The site on this GYD domain-containing protein from Limnohabitans offered a binder little to grip. It was a patch of helices and loops rich in alanine, glycine, serine and threonine, with only a few large hydrophobic or charged side chains. The chemical problem was to cover such small residues closely while satisfying the polar groups among them.

Target sequence: MALYLVRSRYTPTAFQGMLAAPSDRGEAAKALFKSMGFKTHEVLFSISNGSIVCLIEGTAEQITEAQMITMSTGAFAEIQVEELISTKAMKAAMTSAGAKAAKYKAPNK

Starting minibinder, 84 residues: DYAGLSEVEQDDLRFNIAFSLAEEGFPLGEMQRVKDAVARQPRAGRLAVRFFRRAAREAGGNPLAERRLQRRYARRLAREVLNN

Predicted complex (target, then binder):
Amino acid sequence: MALYLVRSRYTPTAFQGMLAAPSDRGEAAKALFKSMGFKTHEVLFSISNGSIVCLIEGTAEQITEAQMITMSTGAFAEIQVEELISTKAMKAAMTSAGAKAAKYKAPNK
Amino acid sequence: DYAGLSEVEQDDLRFNIAFSLAEEGFPLGEMQRVKDAVARQPRAGRLAVRFFRRAAREAGGNPLAERRLQRRYARRLAREVLNN
């Protein structure tokens, strides 16, 4: 299980459909993710580039399935996926890296 | 049956109809009239559900075929709704 930030940018045609038939696309996304077994933290709309932005937990295989489903609809121009860790996990990695670096001889040090 | 769908399912059906009509080049006003008819007229609602279920069945799991059929059936639905 890992944390992912998924940004899916709508096509102009999808926006036309949304304008004609308004609905909460976040609720549609949450229903899909629940049916696929994701844990959903947030679903938001990015006003910068017209993307639905989802913070979800799952597996890489589940993310791949979600990408295939969403891209196959034709409603999205692109999908970007980032794997994330918490800032607490980032701190743990700093501590571990510091201990390992003390034993490593860098070529330019 | 449209009235038996959940709110999310109803929203998704109306969106998918409107999106398909947009892909077929329909103007916004006609897209809105068809979407409204699906929600308000039991006959239009039943036809919409039938067409989209048929598109899914006939596509046999092929997503490109399903999208093509959805556009075709959305256009047919619009003819039934707008040309009365």
């Amino acid at each position: 299980m890992a944390l992912y930030l998924v940004r899916s940018r709508y096509t102009p045609t999808a926006f036309q459909g949304m304008l004609a038939a308004p609905s909460d696309r976040g609720e549609a996304a949450k229903a899909l993710f629940k049916s696929m077994g994701f844990k959903t933290h947030e679903v938001l709309f990015s006003i910068s580039n017209g993307s639905i932005v989802c913070l979800i937990e799952g597996t890489a295989e589940q993310i791949t399935e979600a990408q295939m489903i969403t891209m196959s609809t034709g409603a999205f121009a692109e999908i970007q996926v980032e794997e994330l860790i918490s800032t607490k996990a980032m701190k743990a990695a700093m501590t571990s890296a510091g201990a390992k670096a003390a034993k490593y001889k860098a070529p330019n040090k | 049956d449209y009235a038996g769908l959940s709110e999310v399912e109803q929203d998704d059906l109306r969106f998918n109809i409107a999106f398909s009509l947009a892909e077929e080049g329909f103007p916004l006003g006609e897209m809105q009239r068809v979407k409204d008819a699906v929600a308000r007229q039991p006959r239009a609602g039943r036809l919409a559900v039938r067409f989209f279920r048929r598109a899914a069945r006939e596509a046999g799991g092929n997503p490109l075929a399903e999208r093509r059929l959805q556009r075709r059936y959305a256009r047919r639905l619009a003819r039934e709704v707008l040309n009365n």

All structures were computed rather than measured, and each reported change in binding expresses how a structure prediction model rated that mutant's interface. Every mutation was made in the binder, on the best design so far, called the baseline.

## Mutant 1: Phe19 to Gln

Phe19, in the binder's first helix, lay against target Thr13, Ala14, Gly74 and Ala75. With Gln there, predicted affinity was essentially unchanged, and the mutation was not kept. Gln19 held the same neighbors, now hydrogen bonding to the Gly74 backbone, while binder Phe15 gained target Ala14 and Ala75 and binder Ala22 gained target Thr13. These additions may have offset the lost ring.

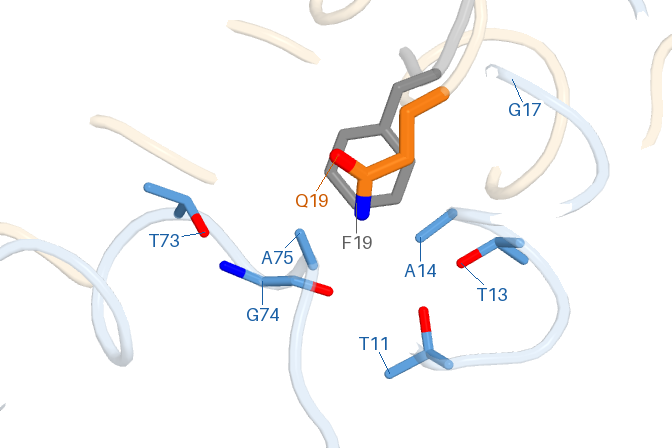
Phe19 to Gln near target Thr13, Ala14, Gly74 and Ala75, with the old side chain gray, the new one orange and target residues blue. These views use one predicted model apiece and draw its polar contacts as dashes; some don't hold up in repeat predictions, and the text doesn't count them.

## Mutant 2: Leu28 to Met

In the second helix, Leu28 rested on target Leu19 and Ala20. The calculation neither favored nor disfavored Met, so Leu stayed. Met28 retained both contacts and also reached target Gln16, suggesting that a flexible hydrophobic chain served equally well and that the extra reach added little.

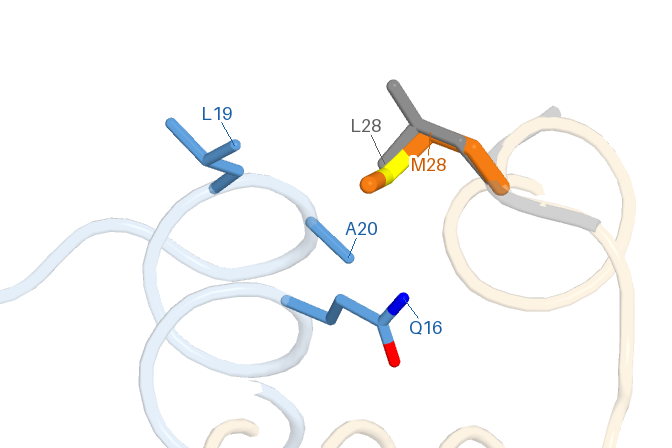
Leu28 to Met beside target Gln16, Leu19 and Ala20.

## Mutant 3: Asp11 to Glu

Asp11, a first-helix residue touching target Ser23, was lengthened to Glu. The mutant underperformed the baseline in silico. It could not be placed reliably on the target, but since the charge was conserved, the added methylene was the likely cause.

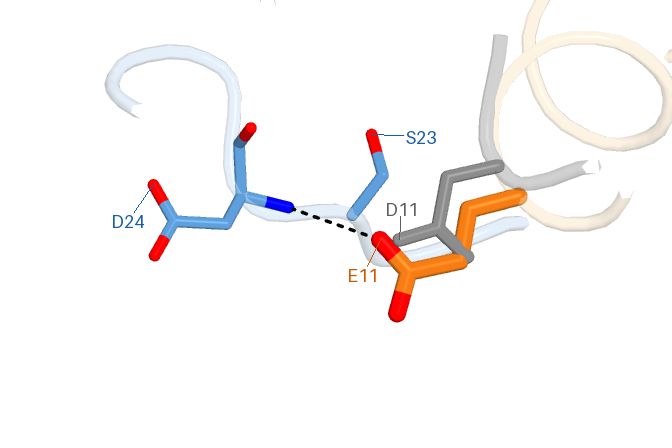
Asp11 to Glu with target Ser23 and Asp24.

## Mutant 4: Met31 to Leu

Met31 of the second helix lay across target Gln16 and Ala20. Predicted affinity was lower with Leu, and the modelled arrangement was uncertain. A shorter, branched side chain may have been unable to follow the target helix as methionine did.

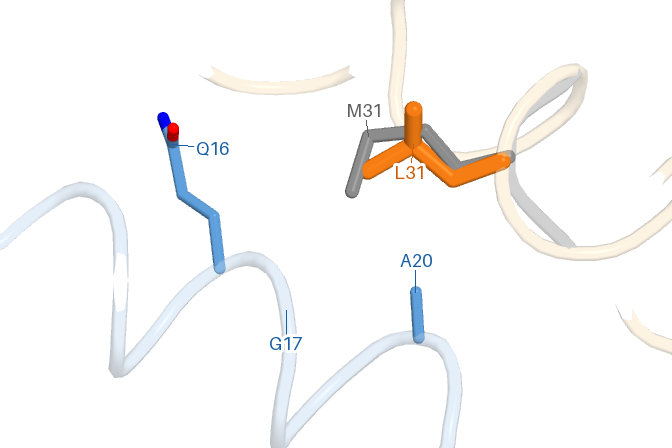
Met31 to Leu near target Gln16, Gly17 and Ala20.

## Mutant 5: Glu23 to Arg

Arg reversed the charge of Glu23, which met target Thr13 from the first helix. The calculation disfavored the change and gave no dependable structure. Glu23 had no salt bridge to the target to lose, so the contacts did not explain the result.

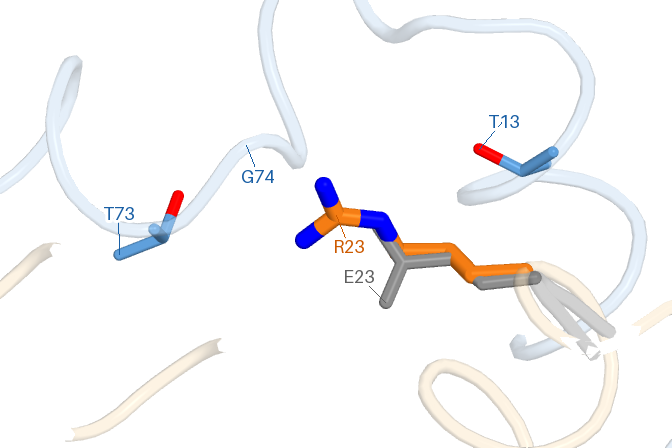
Glu23 to Arg with target Thr13, Thr73 and Gly74.

## Mutant 6: Arg67 to Glu

From the fourth helix, Arg67 leaned on target Thr73 and hydrogen bonded to its backbone. Glu was predicted to diminish binding sharply. Its contacts were unresolved, but a carboxylate cannot donate a hydrogen bond to a backbone carbonyl and may have been repelled by it.

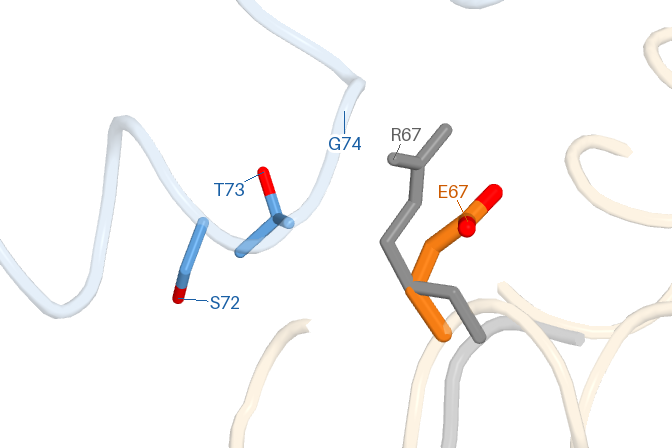
Arg67 to Glu beside target Ser72, Thr73 and Gly74.

## Mutant 7: Leu28 to Tyr

Tyr replaced Leu28 at its contact with target Leu19 and Ala20. Predicted affinity was far lower, and no trustworthy complex emerged. As Met had been tolerated, either the rigid ring or its polar hydroxyl probably suited this nonpolar spot poorly.

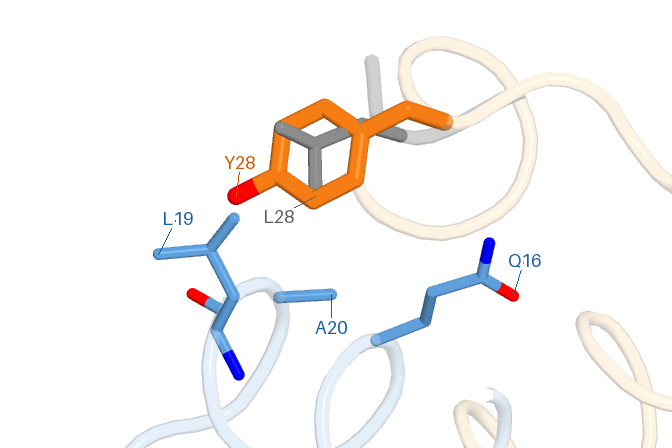
Leu28 to Tyr near target Gln16, Leu19 and Ala20.

## Mutant 8: Phe15 to Met

Phe15, in the first helix, covered target Gly17, Met18 and Arg25. The Met mutant underperformed badly in silico, with no well-defined placement. Glycine leaves the backbone open to a broad, flat ring, and a thin, flexible chain likely covered it less well.

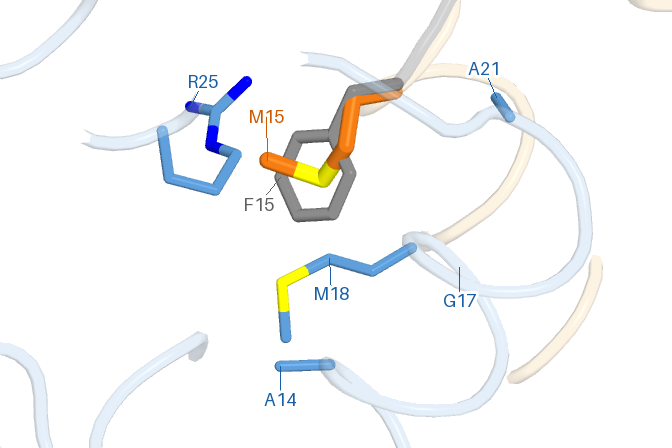
Phe15 to Met among target Ala14, Gly17, Met18 and Arg25.

## Mutant 9: Asp12 to Trp

Asp12 of the first helix formed a salt bridge with target Arg25. Trp was strongly disfavored by the calculation, which left the new contacts undetermined. The bulky indole offered arginine no oxygen to bond with and may also have crowded it.

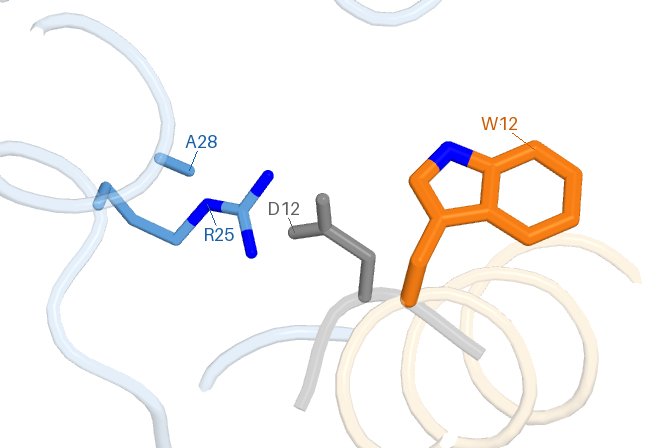
Asp12 to Trp with target Arg25 and Ala28.

## Mutant 10: Phe15 to Glu

Glu put an acid where Phe15 had touched target Gly17, Met18 and Arg25. Predicted affinity was much lower, and the binder's position became unreliable. Any attraction to Arg25 apparently failed to repay the loss of the ring and the cost of burying a charge.

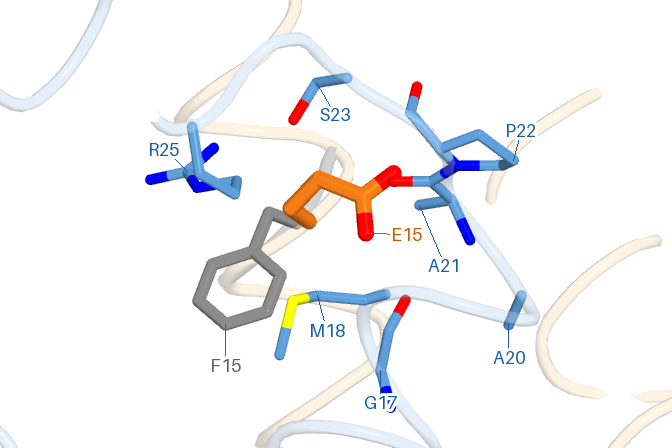
Phe15 to Glu, laid onto the earlier design's pose, near target Gly17, Met18 and Arg25.

## Mutant 11: Ala22 to Asn

Ala22, on the first helix, sat against target Gln16. Changing it to Asn was predicted to diminish binding greatly. No credible structure showed why, though a larger, polar group may not have fitted where the helices approached each other.

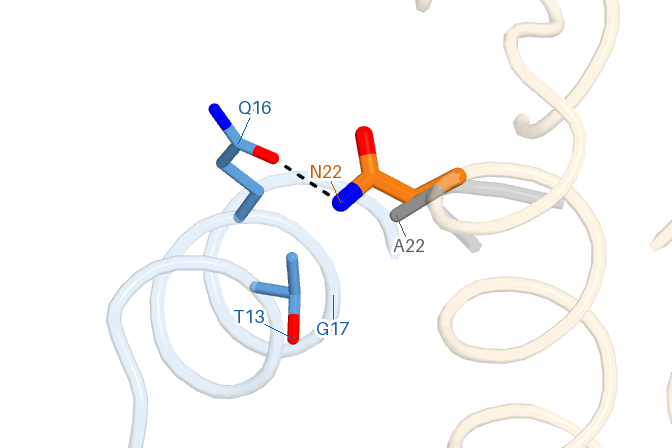
Ala22 to Asn beside target Thr13, Gln16 and Gly17.

## Mutant 12: Leu28 to Phe

Leu28, the partner of target Leu19 and Ala20, was next changed to Phe. This mutant ran level with the baseline in silico and was not adopted. Phe28 kept both contacts, and binder Leu64 picked up target Ser72. A ring could evidently fit, which pointed to the hydroxyl as tyrosine's liability.

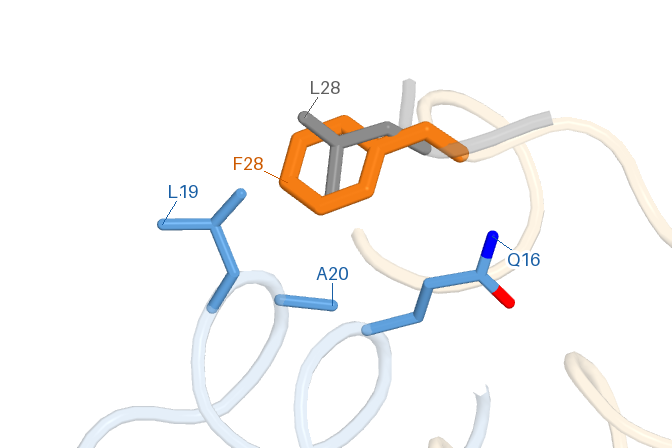
Leu28 to Phe with target Gln16, Leu19 and Ala20.

## Mutant 13: Ala18 to Met

Ala18 of the first helix faced target Gly17. The calculation heavily disfavored Met and settled on no reliable complex. Alanine against glycine lets helices come very close, so a long side chain probably wedged them apart.

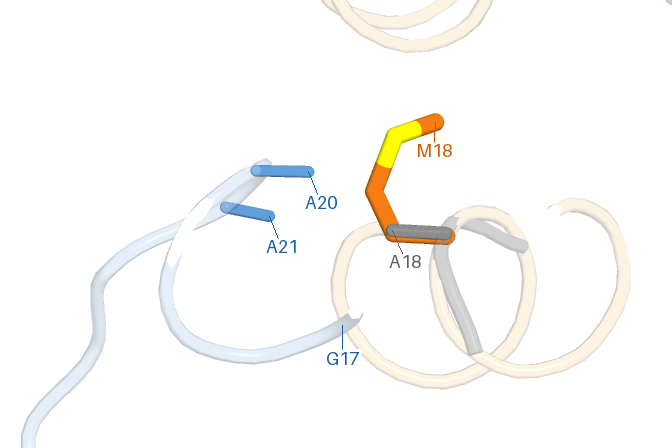
Ala18 to Met near target Gly17, Ala20 and Ala21.

## Mutant 14: Asp12 to Gln

Gln exchanged Asp12, the salt-bridge partner of target Arg25, for a longer, neutral amide. Predicted affinity was far lower. Without a dependable structure, either the lost charge or the added length could have been responsible.

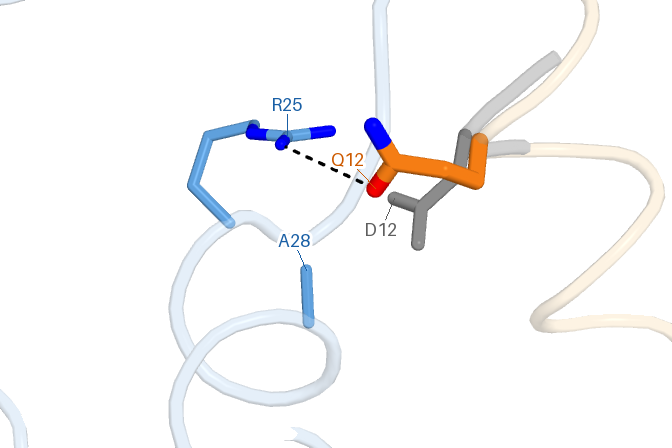
Asp12 to Gln beside target Arg25 and Ala28.

## Mutant 15: Arg67 to Asn

Arg67, which bonded to the backbone of target Thr73, was shortened to Asn. The mutant underperformed in silico, though less severely than Glu had, and its placement was doubtful. Asn was probably too short to reach the backbone, but avoided presenting it with a negative charge.

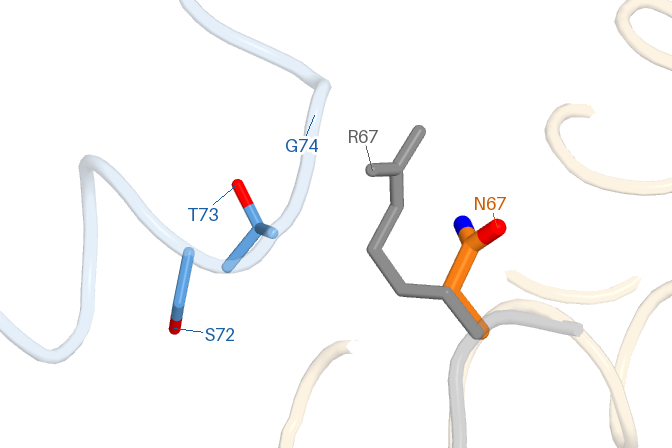
Arg67 to Asn with target Ser72, Thr73 and Gly74.

## Mutant 16: Lys35 to Ala

Lys35, in the second helix, hydrogen bonded to the backbone of target Ala20 and touched target Ala21. Ala was predicted to boost binding greatly, and this mutant became the baseline. Ala35 only grazed those two residues, so the contacts did not explain the gain. Perhaps immobilizing and desolvating lysine had cost more than its bond returned.

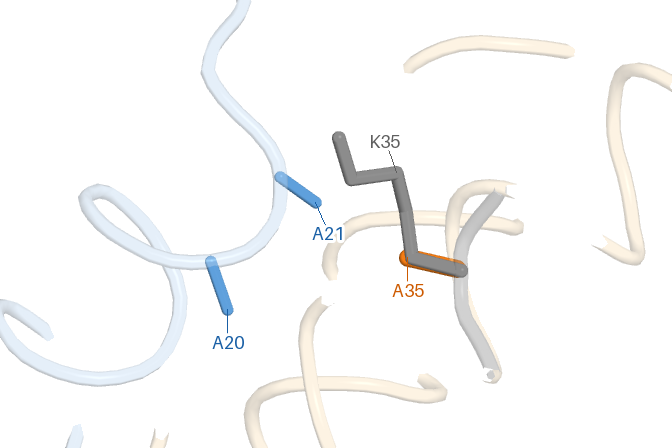
Lys35 to Ala near target Ala20 and Ala21.

## Mutant 17: Asp12 to Asn

On the baseline carrying Ala35, Asn replaced Asp12, which was still salt bridged to target Arg25. Predicted affinity was higher, and the mutation was carried forward. Asn12 hydrogen bonded to Arg25. A short polar side chain thus seemed to matter more than charge, although Gln and Trp had been tested on the earlier baseline.

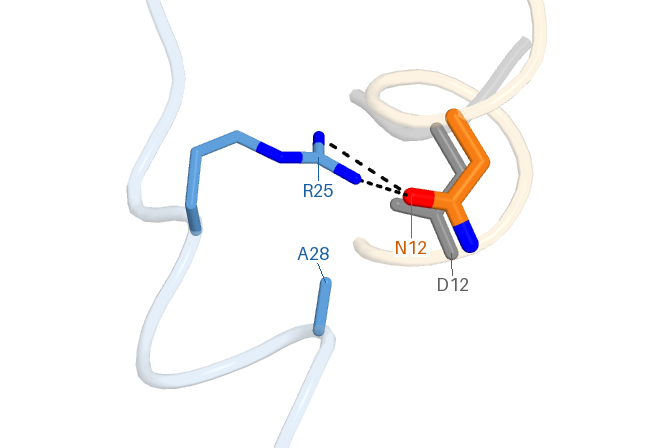
Asp12 to Asn with target Arg25 and Ala28.

## Mutant 18: Phe15 to Leu

In the new baseline, Phe15 contacted target Ala14, Gly17, Met18 and Arg25. Leu was disfavored by the calculation, so Phe remained. Leu15 lost Ala14 while keeping the others, consistent with a surface best covered by a full aromatic ring.

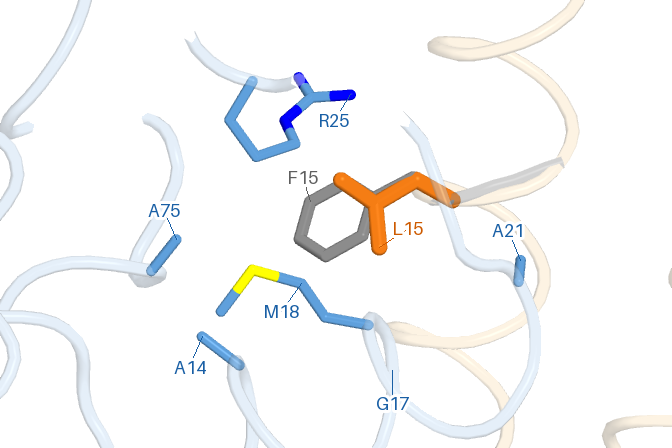
Phe15 to Leu among target Ala14, Gly17, Met18 and Arg25.

## The final design

The best design was mutant 17, combining Lys35 to Ala with Asp12 to Asn. It far outperformed the starting design in silico, and its interface was predicted with confidence.

Final sequence: DYAGLSEVEQDNLRFNIAFSLAEEGFPLGEMQRVADAVARQPRAGRLAVRFFRRAAREAGGNPLAERRLQRRYARRLAREVLNN

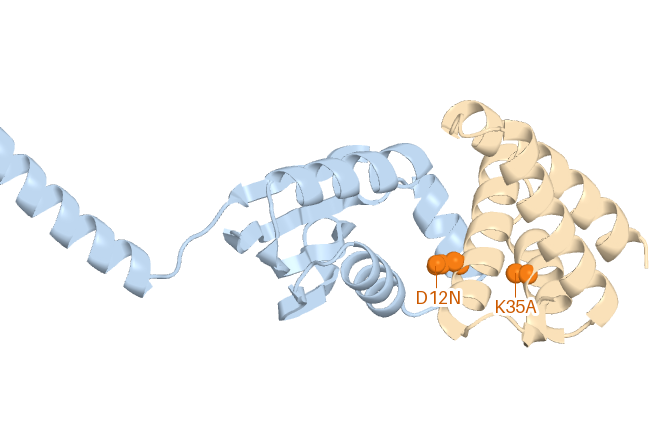
The whole final complex, with the target pale blue, the binder pale orange and the side chains that differ from the start as orange spheres.

## What this target wanted

The predictions favored a closely fitted first helix on the binder, with aromatic Phe15 spread over target Ala14, Gly17, Met18 and Arg25, alanine at positions 18 and 22, and a short hydrogen-bond acceptor, preferably Asn12, facing target Arg25. Asp11 and Glu23 were each preferred to the one alternative tried, while position 19 accepted Phe or Gln.

On the second helix, they favored nonpolar Leu, Met or Phe at position 28, Met over Leu at 31, and small Ala over Lys at 35. On the fourth, they favored Arg67 as a long donor reaching the backbone of target Thr73.

The largest predicted losses marked what to avoid in the binder: added bulk at 18 or 22, longer side chains at 12, Met or Glu in place of the ring at 15, tyrosine's hydroxyl at 28, and negative charge at 67.